Q: The target is the tryptophan synthase alpha subunit from Providencia.

Target sequence: MKITYRHEENQDIIELAYTILEKDNLRYALESVTRKADVEIKTYGFIFKRTIIIGQPDQIQIAGKALARRYSH

Starting minibinder: NDEVKEVVIELEPGVTLNVFARPDKPGGVQAFARTSSPDVYEITVDIKKDKVVVTIEYRSSGSKKTFTIPIKDLLELVRKKEEQ

Predicted starting complex, target first:
Amino acid sequence: MKITYRHEENQDIIELAYTILEKDNLRYALESVTRKADVEIKTYGFIFKRTIIIGQPDQIQIAGKALARRYSH
Amino acid sequence: NDEVKEVVIELEPGVTLNVFARPDKPGGVQAFARTSSPDVYEITVDIKKDKVVVTIEYRSSGSKKTFTIPIKDLLELVRKKEEQ
């Protein structure tokens, strides 16, 4: 899985690039993100998936740490 | 929380890497990078089998800088912090 953080003018973005084989492990991590941070989450693709997490810098920091803490291989 | 340990590494001024590991689980490392520098536009963390590759893209120059950190070294930092 590849994690990209971008700092934009009005919001921060986390982009996750992963495969369908990683989907279930990532689902557990994304549940933690939605419980802990006020962010918007959008997912694209089928076999090669991208998940975009959008929010304010402080919420994206919470989201990124929750995601990385909970992700299991 | 007790299963996951965290260390924070400064890659360069204003850019930090939060590393999360399970000391009792082989290969279980994940990381998130962040910045306080307004010139850093994008940070990519790529977790490979034996290493973490961090790429930083700068807004003003459009150039990229790459840090490669062996996972073995990250796990050792976690163990040292755990001993404290």

A: All structures and binding outcomes here come from computation rather than measurement.

Q: What does the binder replacement Thr44Ile do in the first trial?

A: Predicted affinity decreases. On binder strand 4, threonine touches target Lys2 and hydrogen-bonds to target Thr4. Isoleucine reaches both but lacks the hydroxyl for that bond, which probably explains the loss.

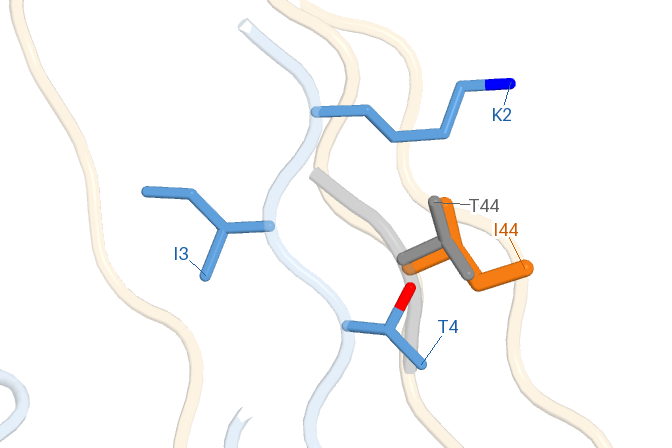
Thr44Ile near target Lys2 and Thr4, with the old side chain gray, the new orange and target residues blue. In every panel, a dashed line is a polar contact in that particular model; the description keeps to bonds found in a majority of the models.

Q: What about Gln30Pro, on strand 3?

A: It is predicted to be harmful. Proline keeps the contact with target Ala68 but trades Tyr71 for Ser72. Its constrained backbone and missing amide hydrogen may suit a strand poorly.

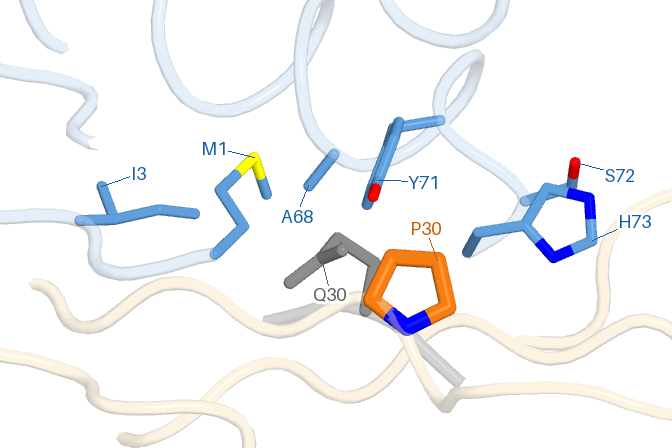
Gln30Pro with target Ala68, Tyr71 and Ser72.

Q: And Phe20Val, on strand 2?

A: Predicted binding is greatly reduced. Phenylalanine lies against Lys65, Ala68 and Arg69 of the target helix. The valine variant cannot be placed reliably, so there are no new contacts to explain the result.

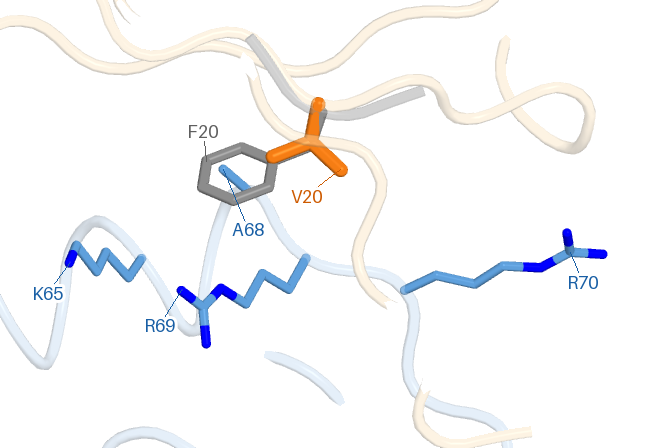
Phe20Val with target Lys65, Ala68 and Arg69.

Q: How does Gln30Met fare?

A: Predicted affinity increases greatly, making this the running best. Methionine keeps glutamine's contacts with target Ala68 and Tyr71 and adds Met1. A flexible, nonpolar chain seems to suit this largely hydrophobic patch.

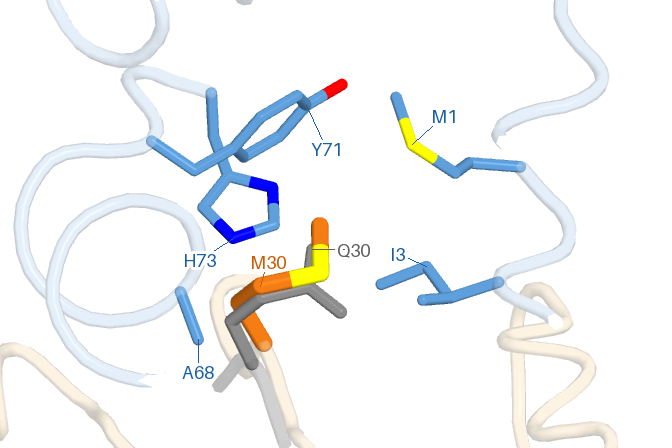
Gln30Met with target Met1, Ala68 and Tyr71.

Q: What follows from Glu42Phe, on strand 4?

A: It is expected to reduce affinity sharply. Glutamate touches target Thr4 and forms a salt bridge with Arg6, whereas phenylalanine merely rests against Arg6. Binder Tyr41 also loses its backbone hydrogen bond to target His7, suggesting that the charge pair helps secure the neighboring strand pairing.

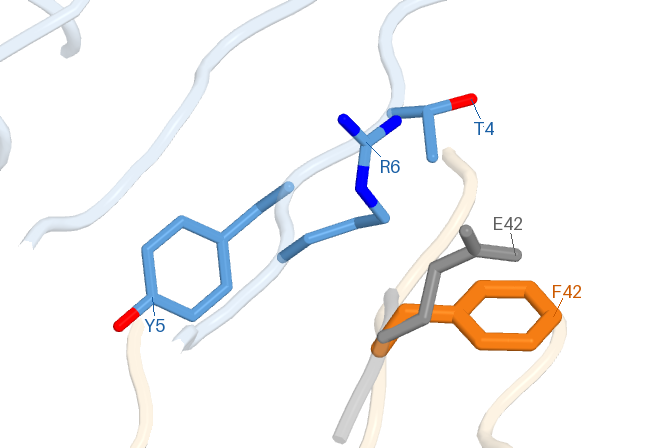
Glu42Phe beside target Thr4 and Arg6.

Q: And Val45Tyr, along the same strand?

A: It underperforms the running best in silico. The backbone hydrogen bond to target Ile3 persists and tyrosine adds contact there, but binder Arg34 leaves target Gln61. The ring may be too bulky to fit without shifting the interface.

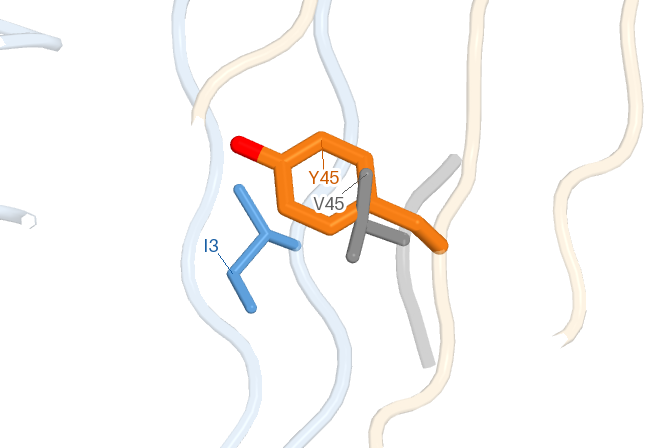
Val45Tyr beside target Ile3.

Q: What does Thr44Ile do with binder Met30 present?

A: Predicted binding is again reduced. The hydrogen bond to target Thr4 disappears as before, and new contacts from binder Glu6 and Phe20 to target Lys65 apparently fail to compensate.

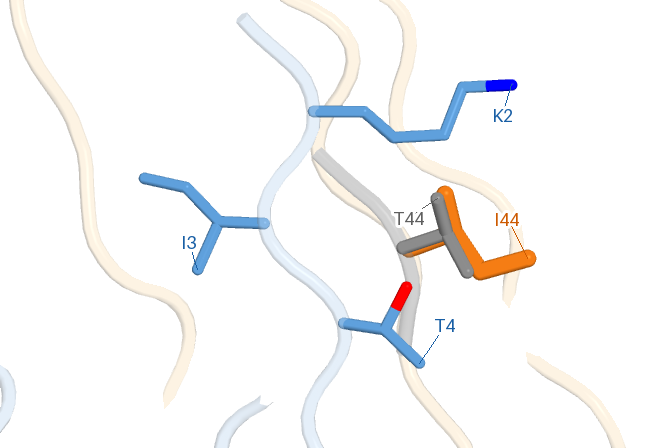
Thr44Ile beside target Lys2, Ile3 and Thr4.

Q: How about Asp46Phe, also on strand 4?

A: This replacement is predicted to be harmful. Both side chains touch target Lys2. No salt bridge is modelled there, but aspartate's negative charge may still complement the lysine.

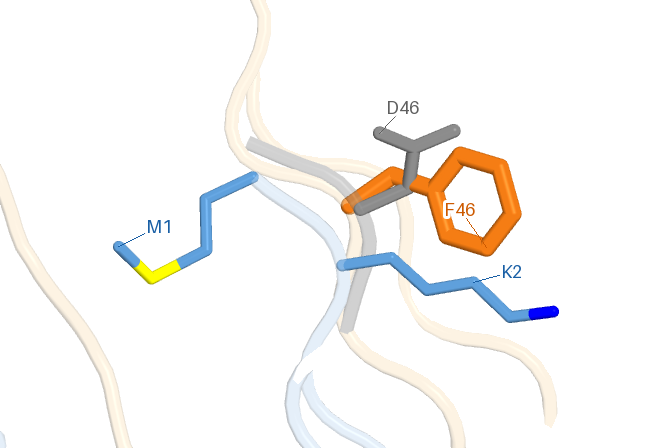
Asp46Phe with target Met1 and Lys2.

Q: What happens with Phe20His?

A: Predicted affinity decreases. Histidine retains the contacts with target Ala68 and Arg69, and a backbone hydrogen bond to Ser72 appears. The contacts do not explain the decline, though a more polar ring may suit this helix face less well.

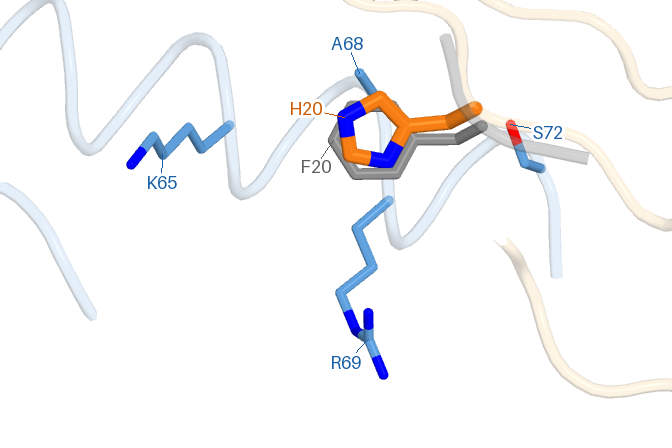
Phe20His with target Ala68, Arg69 and Ser72.

Q: What about Phe20Val, Gly28Lys and Phe67Tyr together?

A: They underperform badly in silico. Valine still touches target Ala68 and Arg69, the new loop lysine reaches target His73, and binder position 67, on strand 6, makes no lasting target contact either way. Binder Phe32 exchanges target Ile14 and Gln61 for Lys65. No single replacement can be blamed.

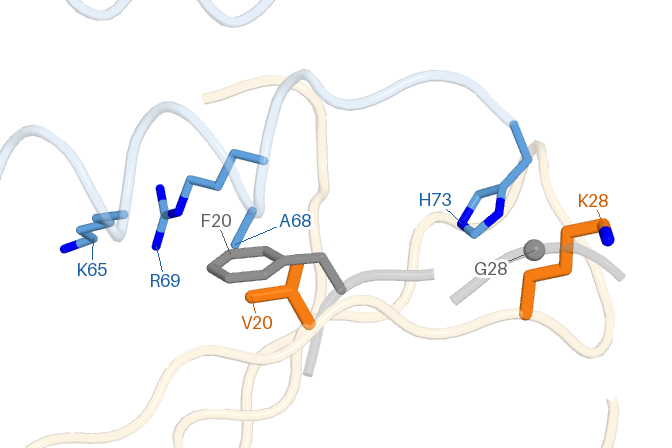
Phe20Val and Gly28Lys with target Ala68, Arg69 and His73.

Q: And Asp46Lys?

A: Predicted binding is sharply reduced. Contact with target Lys2 remains, but now places two positive side chains together, so repulsion is a likely cause. Binder Thr44 also loses its hydrogen bond to target Thr4.

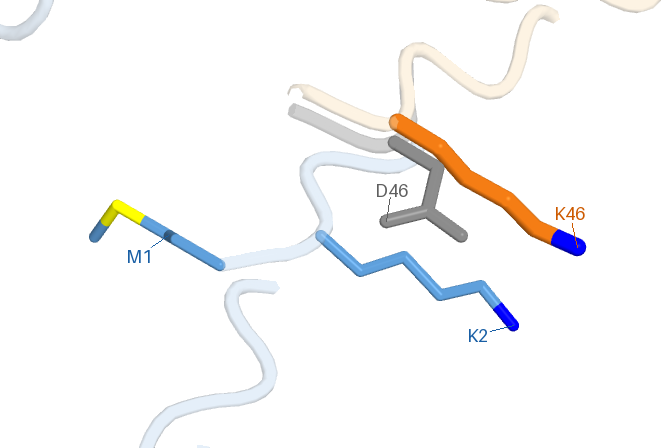
Asp46Lys with target Met1 and Lys2.

Q: How does Asp46Trp compare with the running best?

A: It is expected to reduce affinity. Tryptophan still touches target Lys2, while the bond from binder Thr44 to target Thr4 is lost. The predictions here suggest a charge preference: negative first, neutral aromatics next, positive last.

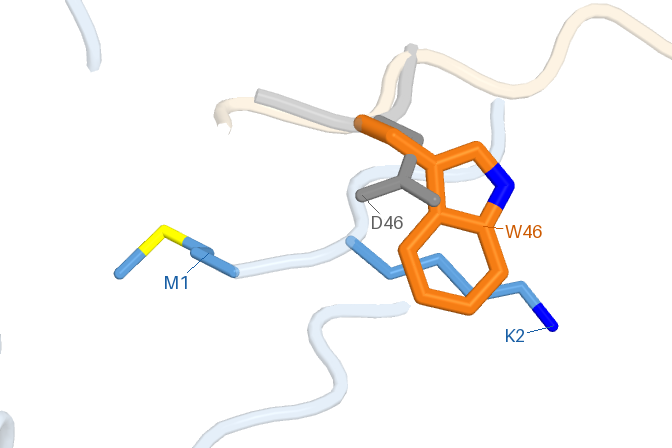
Asp46Trp with target Met1 and Lys2.

Q: What does Ala33Ile do, on strand 3?

A: It is predicted to be helpful and joins the running best. Alanine hardly reaches target Tyr5, whereas isoleucine rests against it, plausibly burying more nonpolar surface with a side chain suited to strands. Elsewhere, binder Val4 gains target Ser72 and His73, while binder Phe32 and Arg34 draw away from target Gln61.

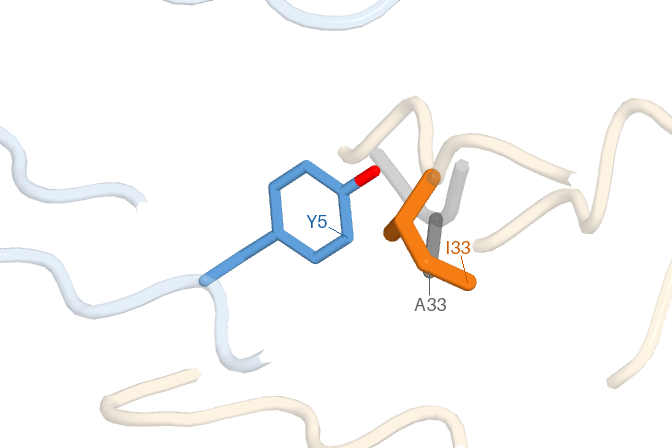
Ala33Ile beside target Tyr5.

Q: What comes of combining Glu42Asp, Ile43Met and Thr44Glu?

A: Predicted affinity decreases steeply, and no reliable bound arrangement emerges. The original residues supply the salt bridge to target Arg6, a backbone hydrogen bond to Tyr5 and the hydrogen bond to Thr4. Changing all three may disrupt the strand pairing, but their effects cannot be separated.

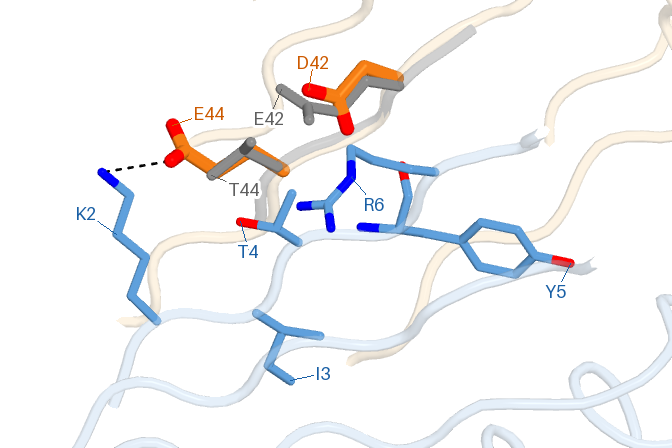
Glu42Asp and Thr44Glu with target Lys2, Thr4 and Arg6.

Q: And Ile47Leu, on strand 4?

A: Predicted binding is essentially unchanged, and the running best keeps isoleucine. Both residues hydrogen-bond to target Met1 through the backbone, which probably explains why a similar side chain is tolerated.

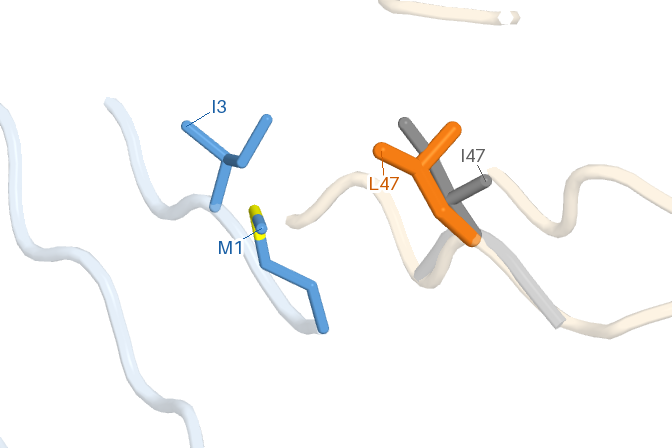
Ile47Leu with target Met1 and Ile3.

Q: How do Phe20Leu, Met30Phe and Arg34Met fare together?

A: The set is predicted to be very harmful. Leucine keeps target Ala68 and Arg69 but loses Lys65 and Ser72, the new phenylalanine adds target Leu67, and binder position 34 still only grazes the target. Binder Gly28 also loses its backbone bond to target Ser72. The losses may outweigh the added packing, though the trial isolates no cause.

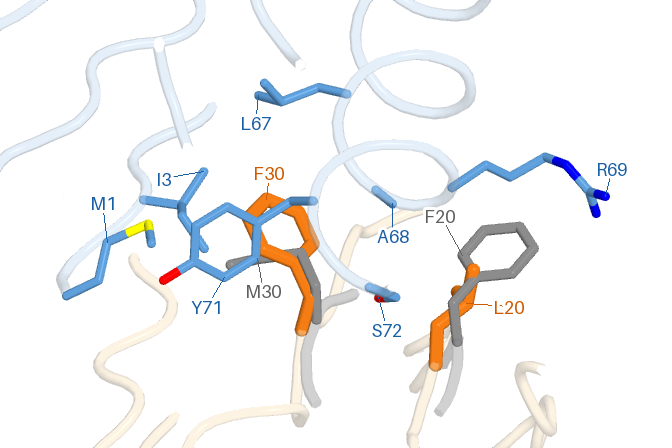
Met30Phe and Phe20Leu with target Met1, Leu67, Ala68 and Arg69.

Q: What about Phe32Tyr, on strand 3?

A: It outperforms the running best in silico and is carried forward. Either ring lies over target Gly64, Lys65 and Ala68, where glycine leaves room on the helix. Binder Ile33 gains a backbone hydrogen bond to target Gln61, so the added hydroxyl may act indirectly by adjusting how the strand sits.

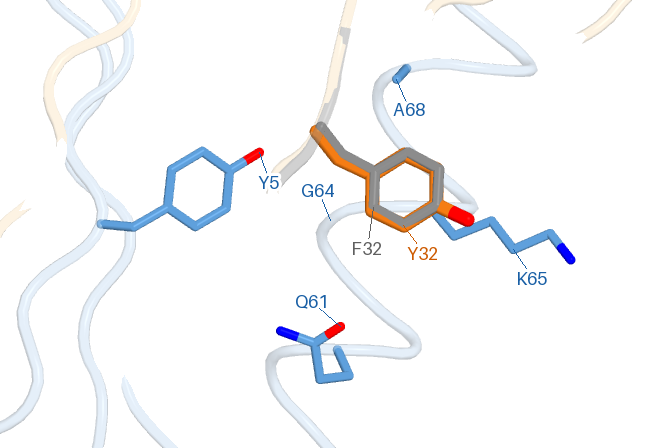
Phe32Tyr with target Gln61, Gly64, Lys65 and Ala68.

Q: What happens with Phe20Val, Ile43Val and Val45Ile?

A: Predicted binding is improved, and all three enter the running best. Binder Val20 keeps target Ala68 and Arg69 but loses Lys65 and Ser72, while the strand 4 pair retain their backbone bonds to target Tyr5 and Ile3. Binder Glu6 gains a salt bridge to target Arg69, and binder Thr35 a hydrogen bond to target His7.

The combination may reseat the sheet. Since Phe20Val underperforms badly in both earlier settings, its effect appears to depend on the surrounding residues.

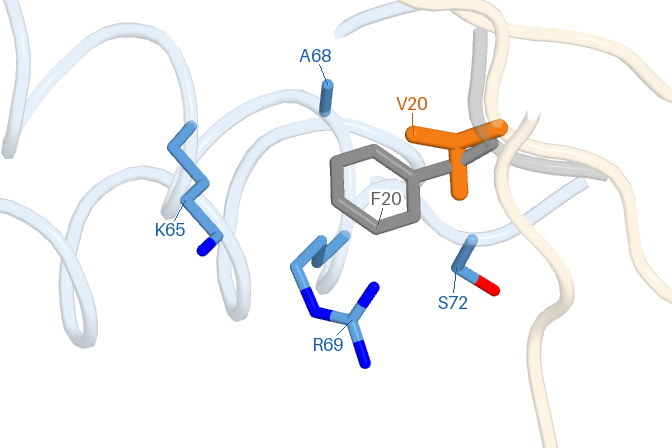
Phe20Val with target Lys65, Ala68, Arg69 and Ser72.

Q: And Val20Met, Arg22Tyr and Tyr41Leu?

A: Together they are expected to reduce affinity. Methionine keeps valine's contacts, and the new loop tyrosine touches target His73 and bonds to the backbone of Ala68. Leucine preserves the backbone bond to target His7 but loses the ring's packing against Arg6 and His7. That loss may matter, though it is not tested alone.

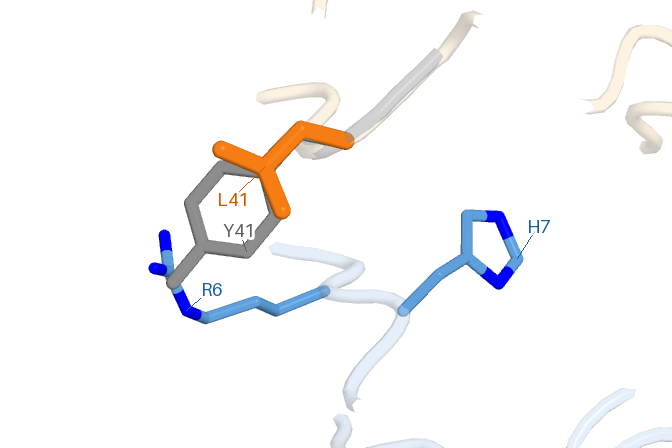
Tyr41Leu beside target Arg6 and His7.

Q: Which design is best overall?

A: The one carrying Phe20Val, Gln30Met, Phe32Tyr, Ala33Ile, Ile43Val and Val45Ile. It far outperforms the start in silico, with a confidently predicted interface.

Final sequence: NDEVKEVVIELEPGVTLNVVARPDKPGGVMAYIRTSSPDVYEVTIDIKKDKVVVTIEYRSSGSKKTFTIPIKDLLELVRKKEEQ

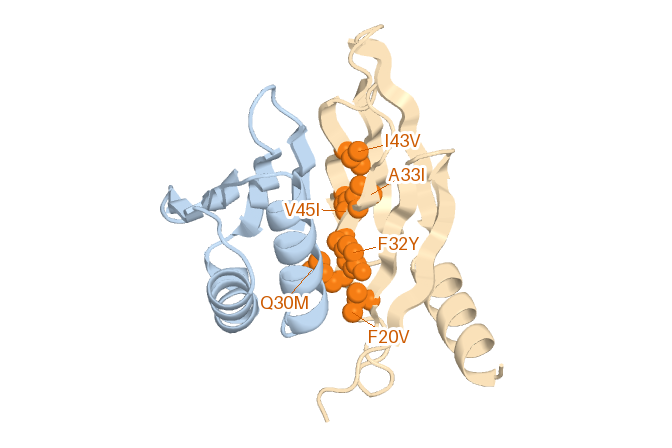
The whole final complex, with the target pale blue, the binder pale orange and side chains differing from the start as orange spheres.

Q: What does this target want from a binder?

A: The predictions favor an edge strand, binder positions 41 to 47, paired backbone to backbone with target Met1 through His7. Its side chains complement their partners: aromatic Tyr41 against target Arg6 and His7, acidic Glu42 and Asp46 beside target Arg6 and Lys2, and the Thr44 hydroxyl for target Thr4. Branched aliphatic residues suit binder positions 43, 45 and 47.

Across the binder's sheet, they favor flexible, nonpolar Met30 by target Met1, Ala68 and Tyr71, tyrosine at 32 over the target helix, and isoleucine at 33 against target Tyr5. Binder position 20 prefers a hydrophobic residue, with valine favored only in the combination that includes Val43 and Ile45.

They disfavor proline at 30, histidine at 20, tyrosine at 45, isoleucine at 44 and large aromatics at 46, and especially phenylalanine in place of the acid at 42 or a positive charge at 46.